The starting design is an antibody Fv modelled against the ferredoxin-type protein NapF from Actinomycetes.

Target sequence: MAALTVTAACTACGACLLTCPTHALIPDAGRLRVRDDRCTRCGECVEICPADAIRLADDTAGHDGDTDPEETR

Starting design: VH: EVQLVESGGGLIQPGGSLRLSCVVSGFTIDDYLMSWIRQAPGKGLEWVSVIASPRFINYADSVKGRFTISRDSSQNTLYLQMNSLRAEDTAVYYCARFELTDSAWGQGTLVTVSS VL: DIQMTQSPSPLSASVGDRVTITCQASQDIYDLLNWYQQKPGKAPKLLIHDAKNLAAGVPSRFSGSGSGTDFTFTISSLQPEDIATYYCQQFYSPPMTFGGGTKVEIK

Predicted starting complex, target first:
Amino acid sequence: MAALTVTAACTACGACLLTCPTHALIPDAGRLRVRDDRCTRCGECVEICPADAIRLADDTAGHDGDTDPEETR
Amino acid sequence: EVQLVESGGGLIQPGGSLRLSCVVSGFTIDDYLMSWIRQAPGKGLEWVSVIASPRFINYADSVKGRFTISRDSSQNTLYLQMNSLRAEDTAVYYCARFELTDSAWGQGTLVTVSS
Amino acid sequence: DIQMTQSPSPLSASVGDRVTITCQASQDIYDLLNWYQQKPGKAPKLLIHDAKNLAAGVPSRFSGSGSGTDFTFTISSLQPEDIATYYCQQFYSPPMTFGGGTKVEIK
């Protein structure tokens, strides 16, 4: 599942690539692609992005049946 | 159209200070990664400093503690404050916008540090 | 800091020759390496990004290859307008260091 979302506000500047400690943001066809297997969800890229174009992905992948954080089962 | 125009270069004695300016047009400076790169006469390119946001500012070791990169959003201008200048800081200083697939550079401004 | 070692420097070649420039990084930088062309009195121009991808408008006689620590830049058939100094630059982590440059001249 995607660890990060890069929105259309991205200017493709590369600041997030340069700051990512595991290099989970990589160039692909003029955009950034997320290597989910590298991402630790540390949020450094979110904080430094000059265009506010990066979000931590919503981790809503459900478990069938018996996980219940607070009210959404 | 994207344009970057550097100014503020000149002749200065060792130990002096200068502030370089880079006025940009065609884009909002705050949305991009902006850099200063220098080139001593007859020498190669040397990366000096970068800013993308208040939390993403970096310097080459050779200038750390002496140079400060900053920007003024209202004037769409990048600055390089250079203090404690040395002869080895003599170079053409370029302002550049870096992107994953492109770069845009100014024409440079010459700084000469000499007695 | 990541050291970028570029060779040869300088290089003399004839029009039509195949020109090859190499760049070696002091550590693994994946494919995060750019190539720039600088003509006398001008600002540098990006030719190749991420080791192998041509920037927009760059002629197809230019190419790049490599990953990890060893990278190659090639001009398949040197043209008179290609006389310039060529630089590699790592875009892996600050400081984003450049190679020492390769001045290409017509002999």

Residues are numbered sequentially along each chain. The heavy-chain loops cover the target's Thr11 to Ala15 and Glu47 to Pro50, the light-chain loops reach its Leu17, His23, Pro27 and Arg38, and both chains meet at its Leu18. All structures and binding outcomes here are computed, and none is measured. Each variant is compared with the parent sequence, the best design up to that point.

## Variant 1

Q: What does heavy-chain S53Y do?

A: It ranks far worse. In the parent sequence, this CDR-H2 serine hydrogen-bonds to the backbone of target Ile48. The variant has no reliable pose, but a plausible inference is that tyrosine cannot fit where a small hydroxyl group does.

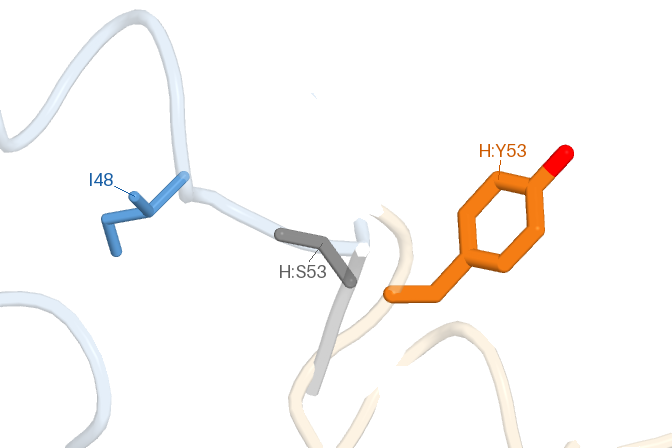
Heavy-chain S53Y is overlaid on the parent pose near target Ile48, with the old side chain gray, the new one orange and the target blue. The close-ups each come from a single predicted structure, whose polar contacts are dashed; the description keeps to bonds found in a majority of the models.

## Variant 2

Q: How do heavy-chain Y32H and L100T fare together?

A: Predicted binding is greatly reduced. Tyr32 normally rests on target Thr11, while Leu100 pairs backbones with target Ala12 and packs against it and target Gly14 and Leu32. Both replacements are more polar, but the model cannot place the variant confidently, and neither can be singled out.

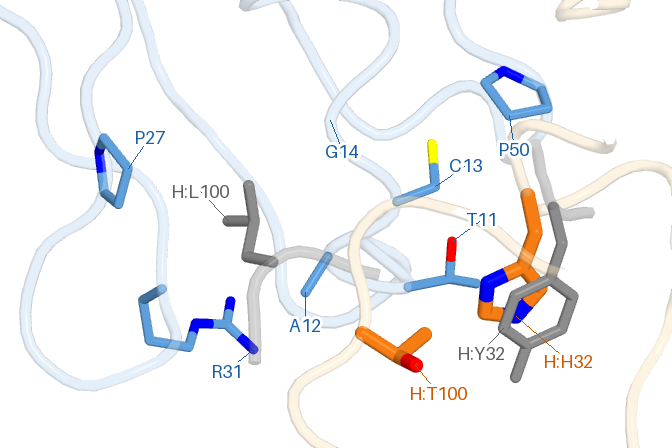
Heavy-chain Y32H and L100T are overlaid on the parent pose near target Thr11, Ala12 and Gly14.

## Variant 3

Q: What follows from heavy-chain L33D?

A: The variant is far inferior by the score. Leu33 of CDR-H1 covers target Cys13 and Ala15. No dependable pose emerges with aspartate, probably because burying a charge against this nonpolar patch is costly.

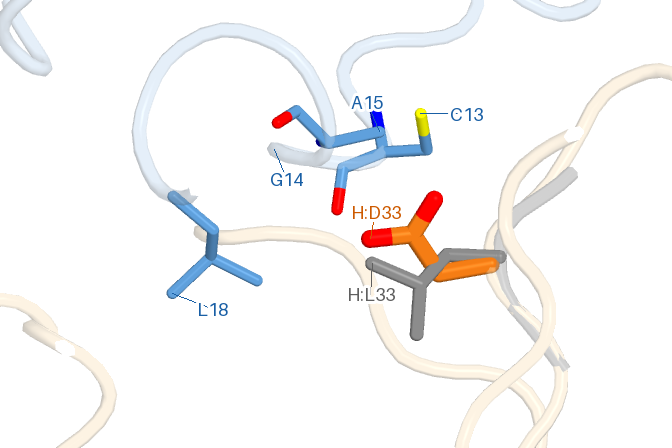
Heavy-chain L33D is overlaid on the parent pose near target Cys13 and Ala15.

## Variant 4

Q: How does light-chain Y92W compare?

A: It ranks worse. Tryptophan keeps this CDR-L3 position against target His23 and adds a hydrogen bond, but light-chain Tyr30 loses its own contact with that histidine. The larger ring may displace its neighbor.

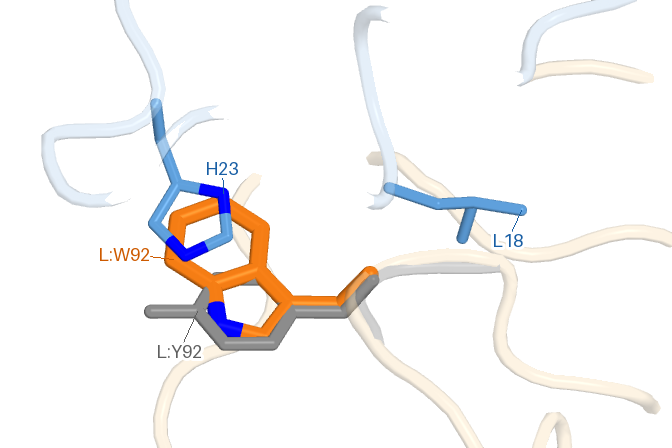
Light-chain Y92W is shown with target Leu18 and His23.

## Variant 5

Q: What happens with heavy-chain D31K?

A: Predicted binding is improved. This CDR-H1 position keeps its backbone hydrogen bond to target Thr11, and the longer lysine also reaches target Ala51. Positive charge may also suit this acidic target. D31K enters the parent sequence.

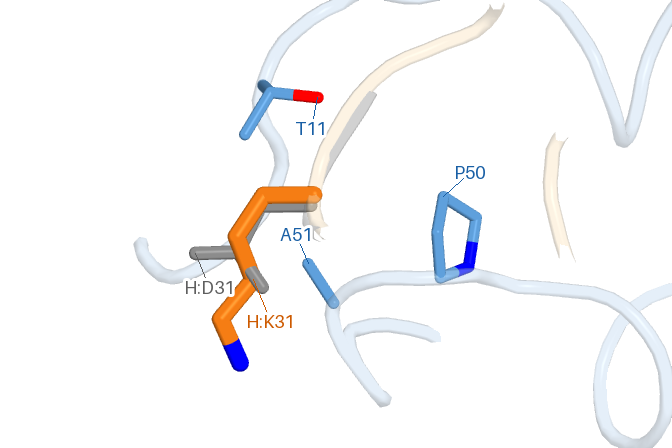
Heavy-chain D31K is shown with target Thr11, Pro50 and Ala51.

## Variant 6

Q: What about heavy-chain D30E with light-chain Y92W?

A: The pair is inferior by the score. Heavy-chain position 30 only grazes target Pro50 with either acid, and heavy-chain Thr101 picks up target Gly30. Trp92 again hydrogen-bonds to target His23 while light-chain Tyr30 loses hold of it, so the tryptophan is the likelier cause.

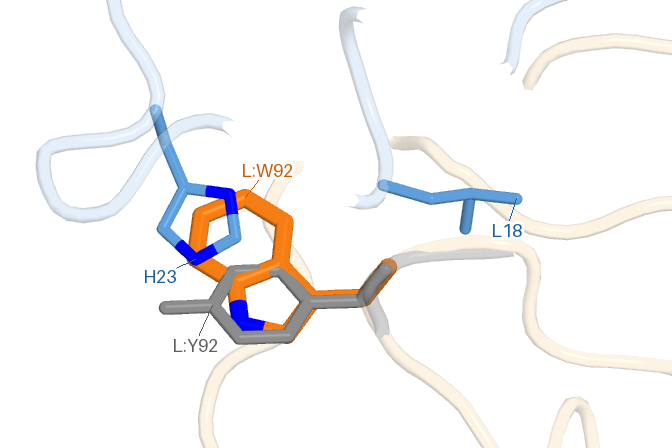
Light-chain Y92W is shown beside target Leu18 and His23.

## Variant 7

Q: Where do heavy-chain D30S and L100V leave the design?

A: Predicted binding is essentially unchanged. Ser30 remains peripheral. Val100 keeps the backbone bond to target Ala12 and trades target Gly14 for Pro27, while light-chain Phe91 also loses Gly14. A smaller aliphatic residue seems acceptable here, though the parent sequence stays.

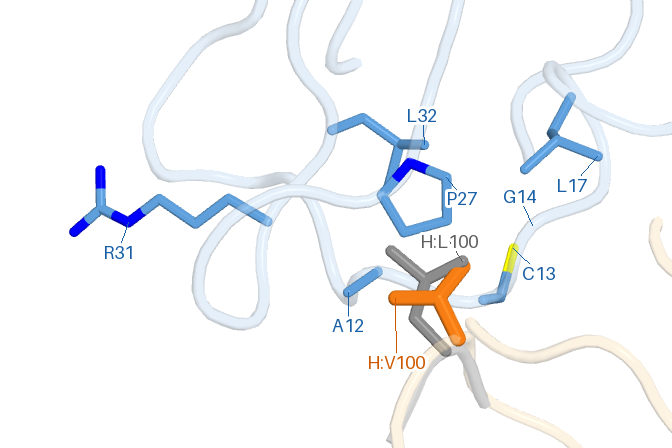
Heavy-chain L100V is shown with target Ala12, Gly14, Pro27 and Leu32.

## Variant 8

Q: How do heavy-chain R55Y and light-chain S93R perform?

A: Together they rank worse. Tyr55 still lies against target Glu47 but cannot form arginine's salt bridge. Arg93, replacing a serine that hardly reaches the target, hydrogen-bonds to the backbone of target Leu17 and Cys20. Those bonds bring no net gain, and either substitution could be responsible.

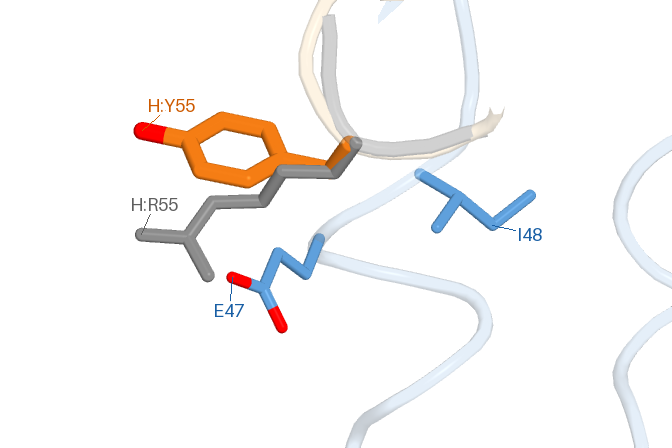
Heavy-chain R55Y is shown with target Glu47 and Ile48.

## Variant 9

Q: What comes of heavy-chain E99R with light-chain Y30E?

A: This variant is superior by the score. In CDR-H3, a glutamate that merely brushes the target becomes an arginine that hydrogen-bonds to the backbone of target Thr11 and packs on Ala12. In CDR-L1, Glu30 exchanges tyrosine's packing on target His23 and Arg38 for a salt bridge with Arg38. Either could help, and both join the parent sequence.

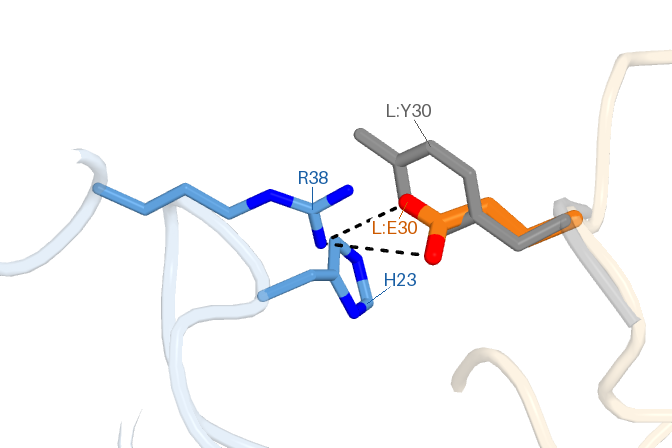
Light-chain Y30E is shown with target His23 and Arg38.

## Variant 10

Q: What is the effect of heavy-chain L100M with light-chain E30Q?

A: Predicted binding is reduced. Methionine spreads further than leucine, adding target Gly14, Leu17, Pro27 and Gly30, while light-chain Leu32 gives up Leu17 and light-chain Phe91 gains it. Neutral Gln30 loses the salt bridge to target Arg38. The causes cannot be separated, but broader contact does not guarantee a better fit.

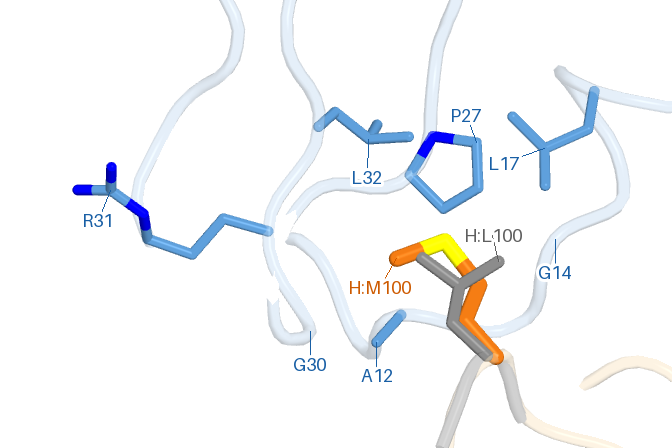
Heavy-chain L100M is shown with target Ala12, Leu17, Pro27 and Leu32.

## Variant 11

Q: Does heavy-chain T101Y make a difference?

A: It ranks about the same. Threonine skims target Gly30, whereas tyrosine packs on it and on Ala12. Meanwhile heavy-chain Arg99 loses its bond to target Thr11, and heavy-chain Phe56 leaves target Thr19. Gains and losses appear to cancel, and Thr101 stays.

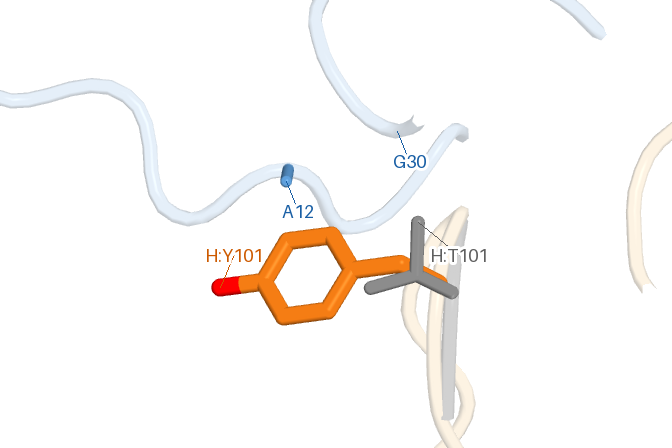
Heavy-chain T101Y is shown with target Ala12 and Gly30.

## Variant 12

Q: How do heavy-chain D30Y and L100H turn out?

A: They rank far worse. The new tyrosine remains marginal at target Pro50. His100 keeps its backbone bond, but its packing shifts from target Ala12, Arg31 and Leu32 to Gly14, Leu17 and Pro27, and light-chain Leu32 loses Leu17. A polar ring in this largely nonpolar site is the likelier problem, though it is not tested alone.

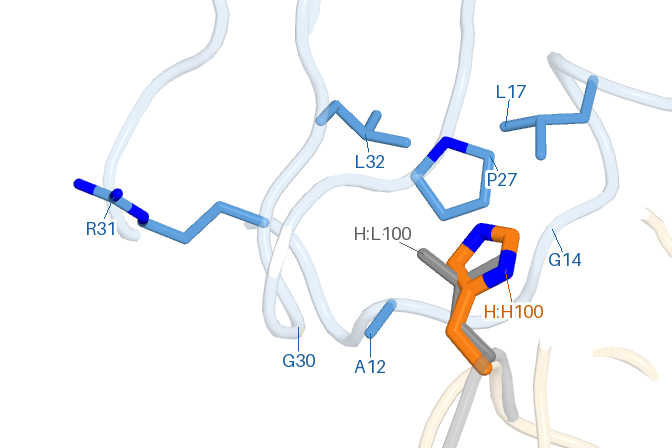
Heavy-chain L100H is shown with target Ala12, Leu17, Pro27 and Leu32.

## Variant 13

Q: What does reversing a charge with light-chain E30K do?

A: Predicted binding is about unchanged. The salt bridge disappears, and lysine makes only glancing contact with target Arg38. The bridge therefore seems dispensable, which weakens it as an explanation for variants 9 and 10. Glu30 is retained.

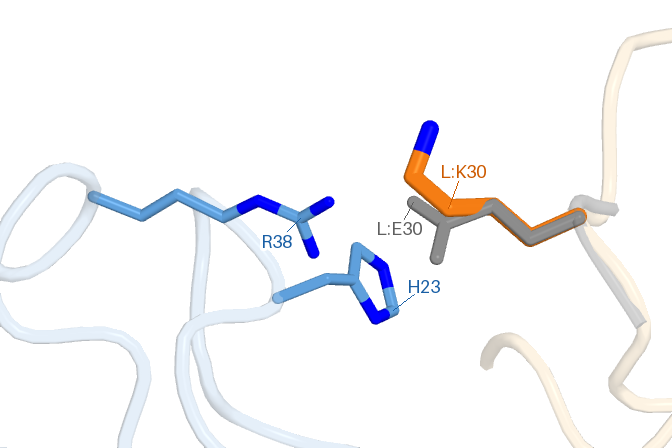
Light-chain E30K is shown with target His23 and Arg38.

## Variant 14

Q: How does light-chain Y92W fare alongside light-chain S93I?

A: The variant is level with the parent sequence by the score. Trp92 packs on target His23 without a hydrogen bond, and Ile93 only brushes target Leu18 and His23. Tryptophan may be harmless now that light-chain Tyr30 is no longer there to displace, although Ile93 could also contribute. Neither substitution is kept.

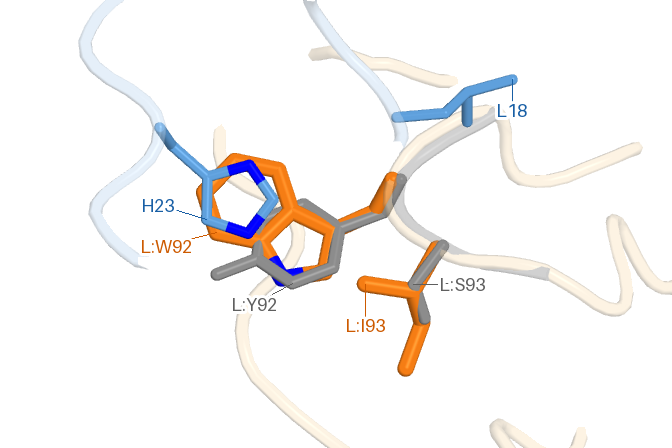
Light-chain Y92W and S93I are shown with target Leu18 and His23.

## Variant 15

Q: What happens with light-chain D50G?

A: The ranking hardly moves. This CDR-L2 aspartate leans on target Pro27, and glycine makes no lasting contact. A carboxylate against a proline ring probably contributes little. The parent sequence is unaltered.

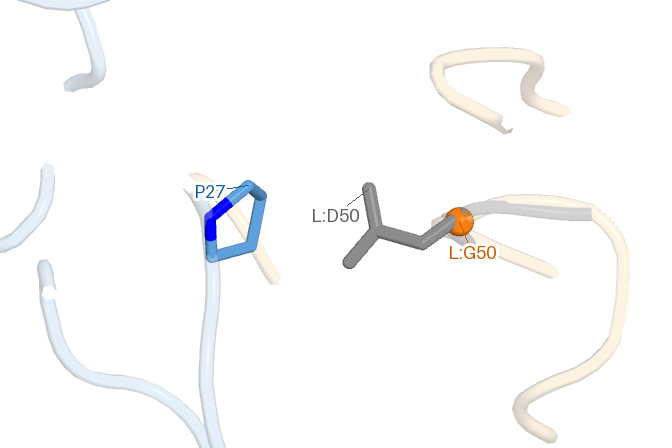
Light-chain D50G is shown with target Pro27.

## Variant 16

Q: What does heavy-chain R55N change?

A: Predicted binding stays about the same. In the current parent sequence, Arg55 packs on target Glu47 without its earlier salt bridge, and asparagine preserves that packing. Positive charge appears unnecessary here, though Arg55 remains.

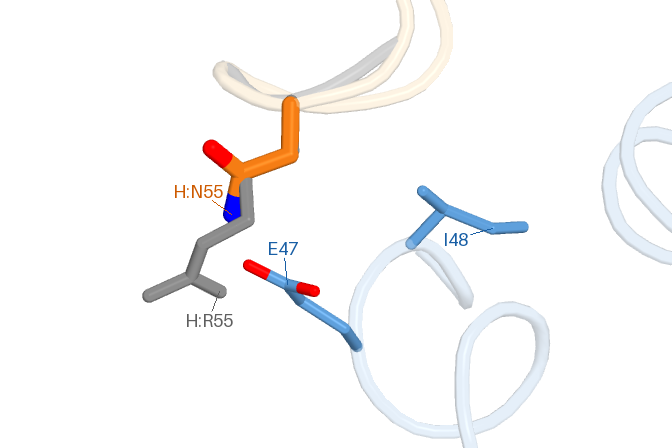
Heavy-chain R55N is shown with target Glu47 and Ile48.

## Variant 17

Q: What results from heavy-chain L33F with heavy-chain R99L?

A: The variant is far inferior by the score. Phe33 extends to target Gly14 and Leu18, while heavy-chain Phe56 loses target Ala15, suggesting crowding. Leu99 moves from target Ala12 to Cys13 and cannot supply arginine's hydrogen bond to Thr11. Either substitution, or both, could explain the drop.

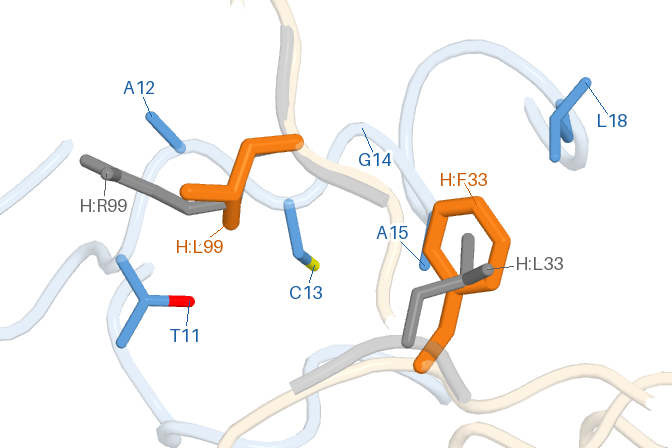
Heavy-chain L33F and R99L are shown with target Thr11 to Ala15 and Leu18.

## Variant 18

Q: How does light-chain F91T compare?

A: It ranks worse. This CDR-L3 phenylalanine packs on target Leu18, whereas threonine scarcely reaches Leu17 or Leu18, and heavy-chain Phe56 also slips off target Ala15. The site seems to need a large hydrophobic side chain, so Phe91 stays.

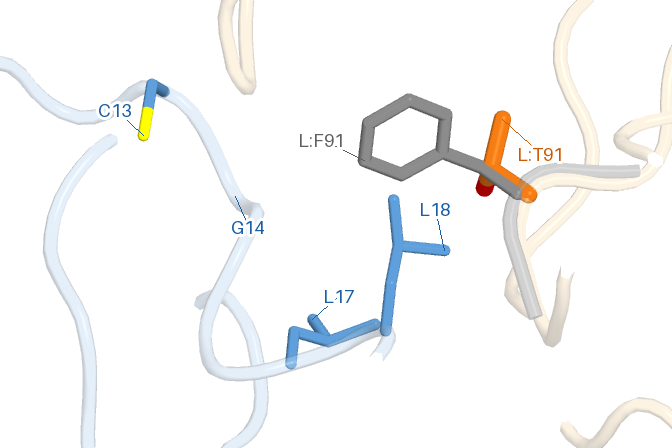
Light-chain F91T is shown with target Leu17 and Leu18.

## What the target favors

The best design is variant 9, carrying heavy-chain D31K and E99R and light-chain Y30E. It ranks far better than the start, and its interface is predicted with confidence.

Final design: VH: EVQLVESGGGLIQPGGSLRLSCVVSGFTIDKYLMSWIRQAPGKGLEWVSVIASPRFINYADSVKGRFTISRDSSQNTLYLQMNSLRAEDTAVYYCARFRLTDSAWGQGTLVTVSS VL: DIQMTQSPSPLSASVGDRVTITCQASQDIEDLLNWYQQKPGKAPKLLIHDAKNLAAGVPSRFSGSGSGTDFTFTISSLQPEDIATYYCQQFYSPPMTFGGGTKVEIK

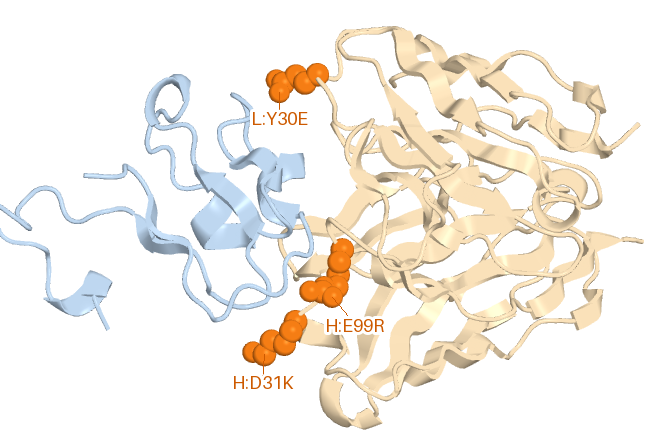
The final complex has the target pale blue, the binder pale orange and the side chains that differ from the start as orange spheres.

The predictions favor a nonpolar center, with heavy-chain Leu33 over target Cys13 and Ala15, light-chain Phe91 on target Leu18, and leucine or valine at heavy-chain position 100 beside target Ala12. Heavy-chain Phe56 and light-chain Pro94 and Met96 also meet Leu18, but go untested. Around this center, the predictions favor a small serine at heavy-chain position 53 by target Ile48, and lysine at heavy-chain position 31 and probably arginine at 99 near target Thr11.

Light-chain positions 30 and 50 and heavy-chain positions 55 and 101 tolerate the single substitutions tried, and neither salt bridge looks essential. The predictions disfavor bulk at heavy-chain position 53, an acid at 33, a small polar residue at light-chain position 91, and light-chain Trp92 beside Tyr30. On evidence from paired substitutions only, they also argue against an aromatic ring at heavy-chain position 33 and polar residues or methionine at 100.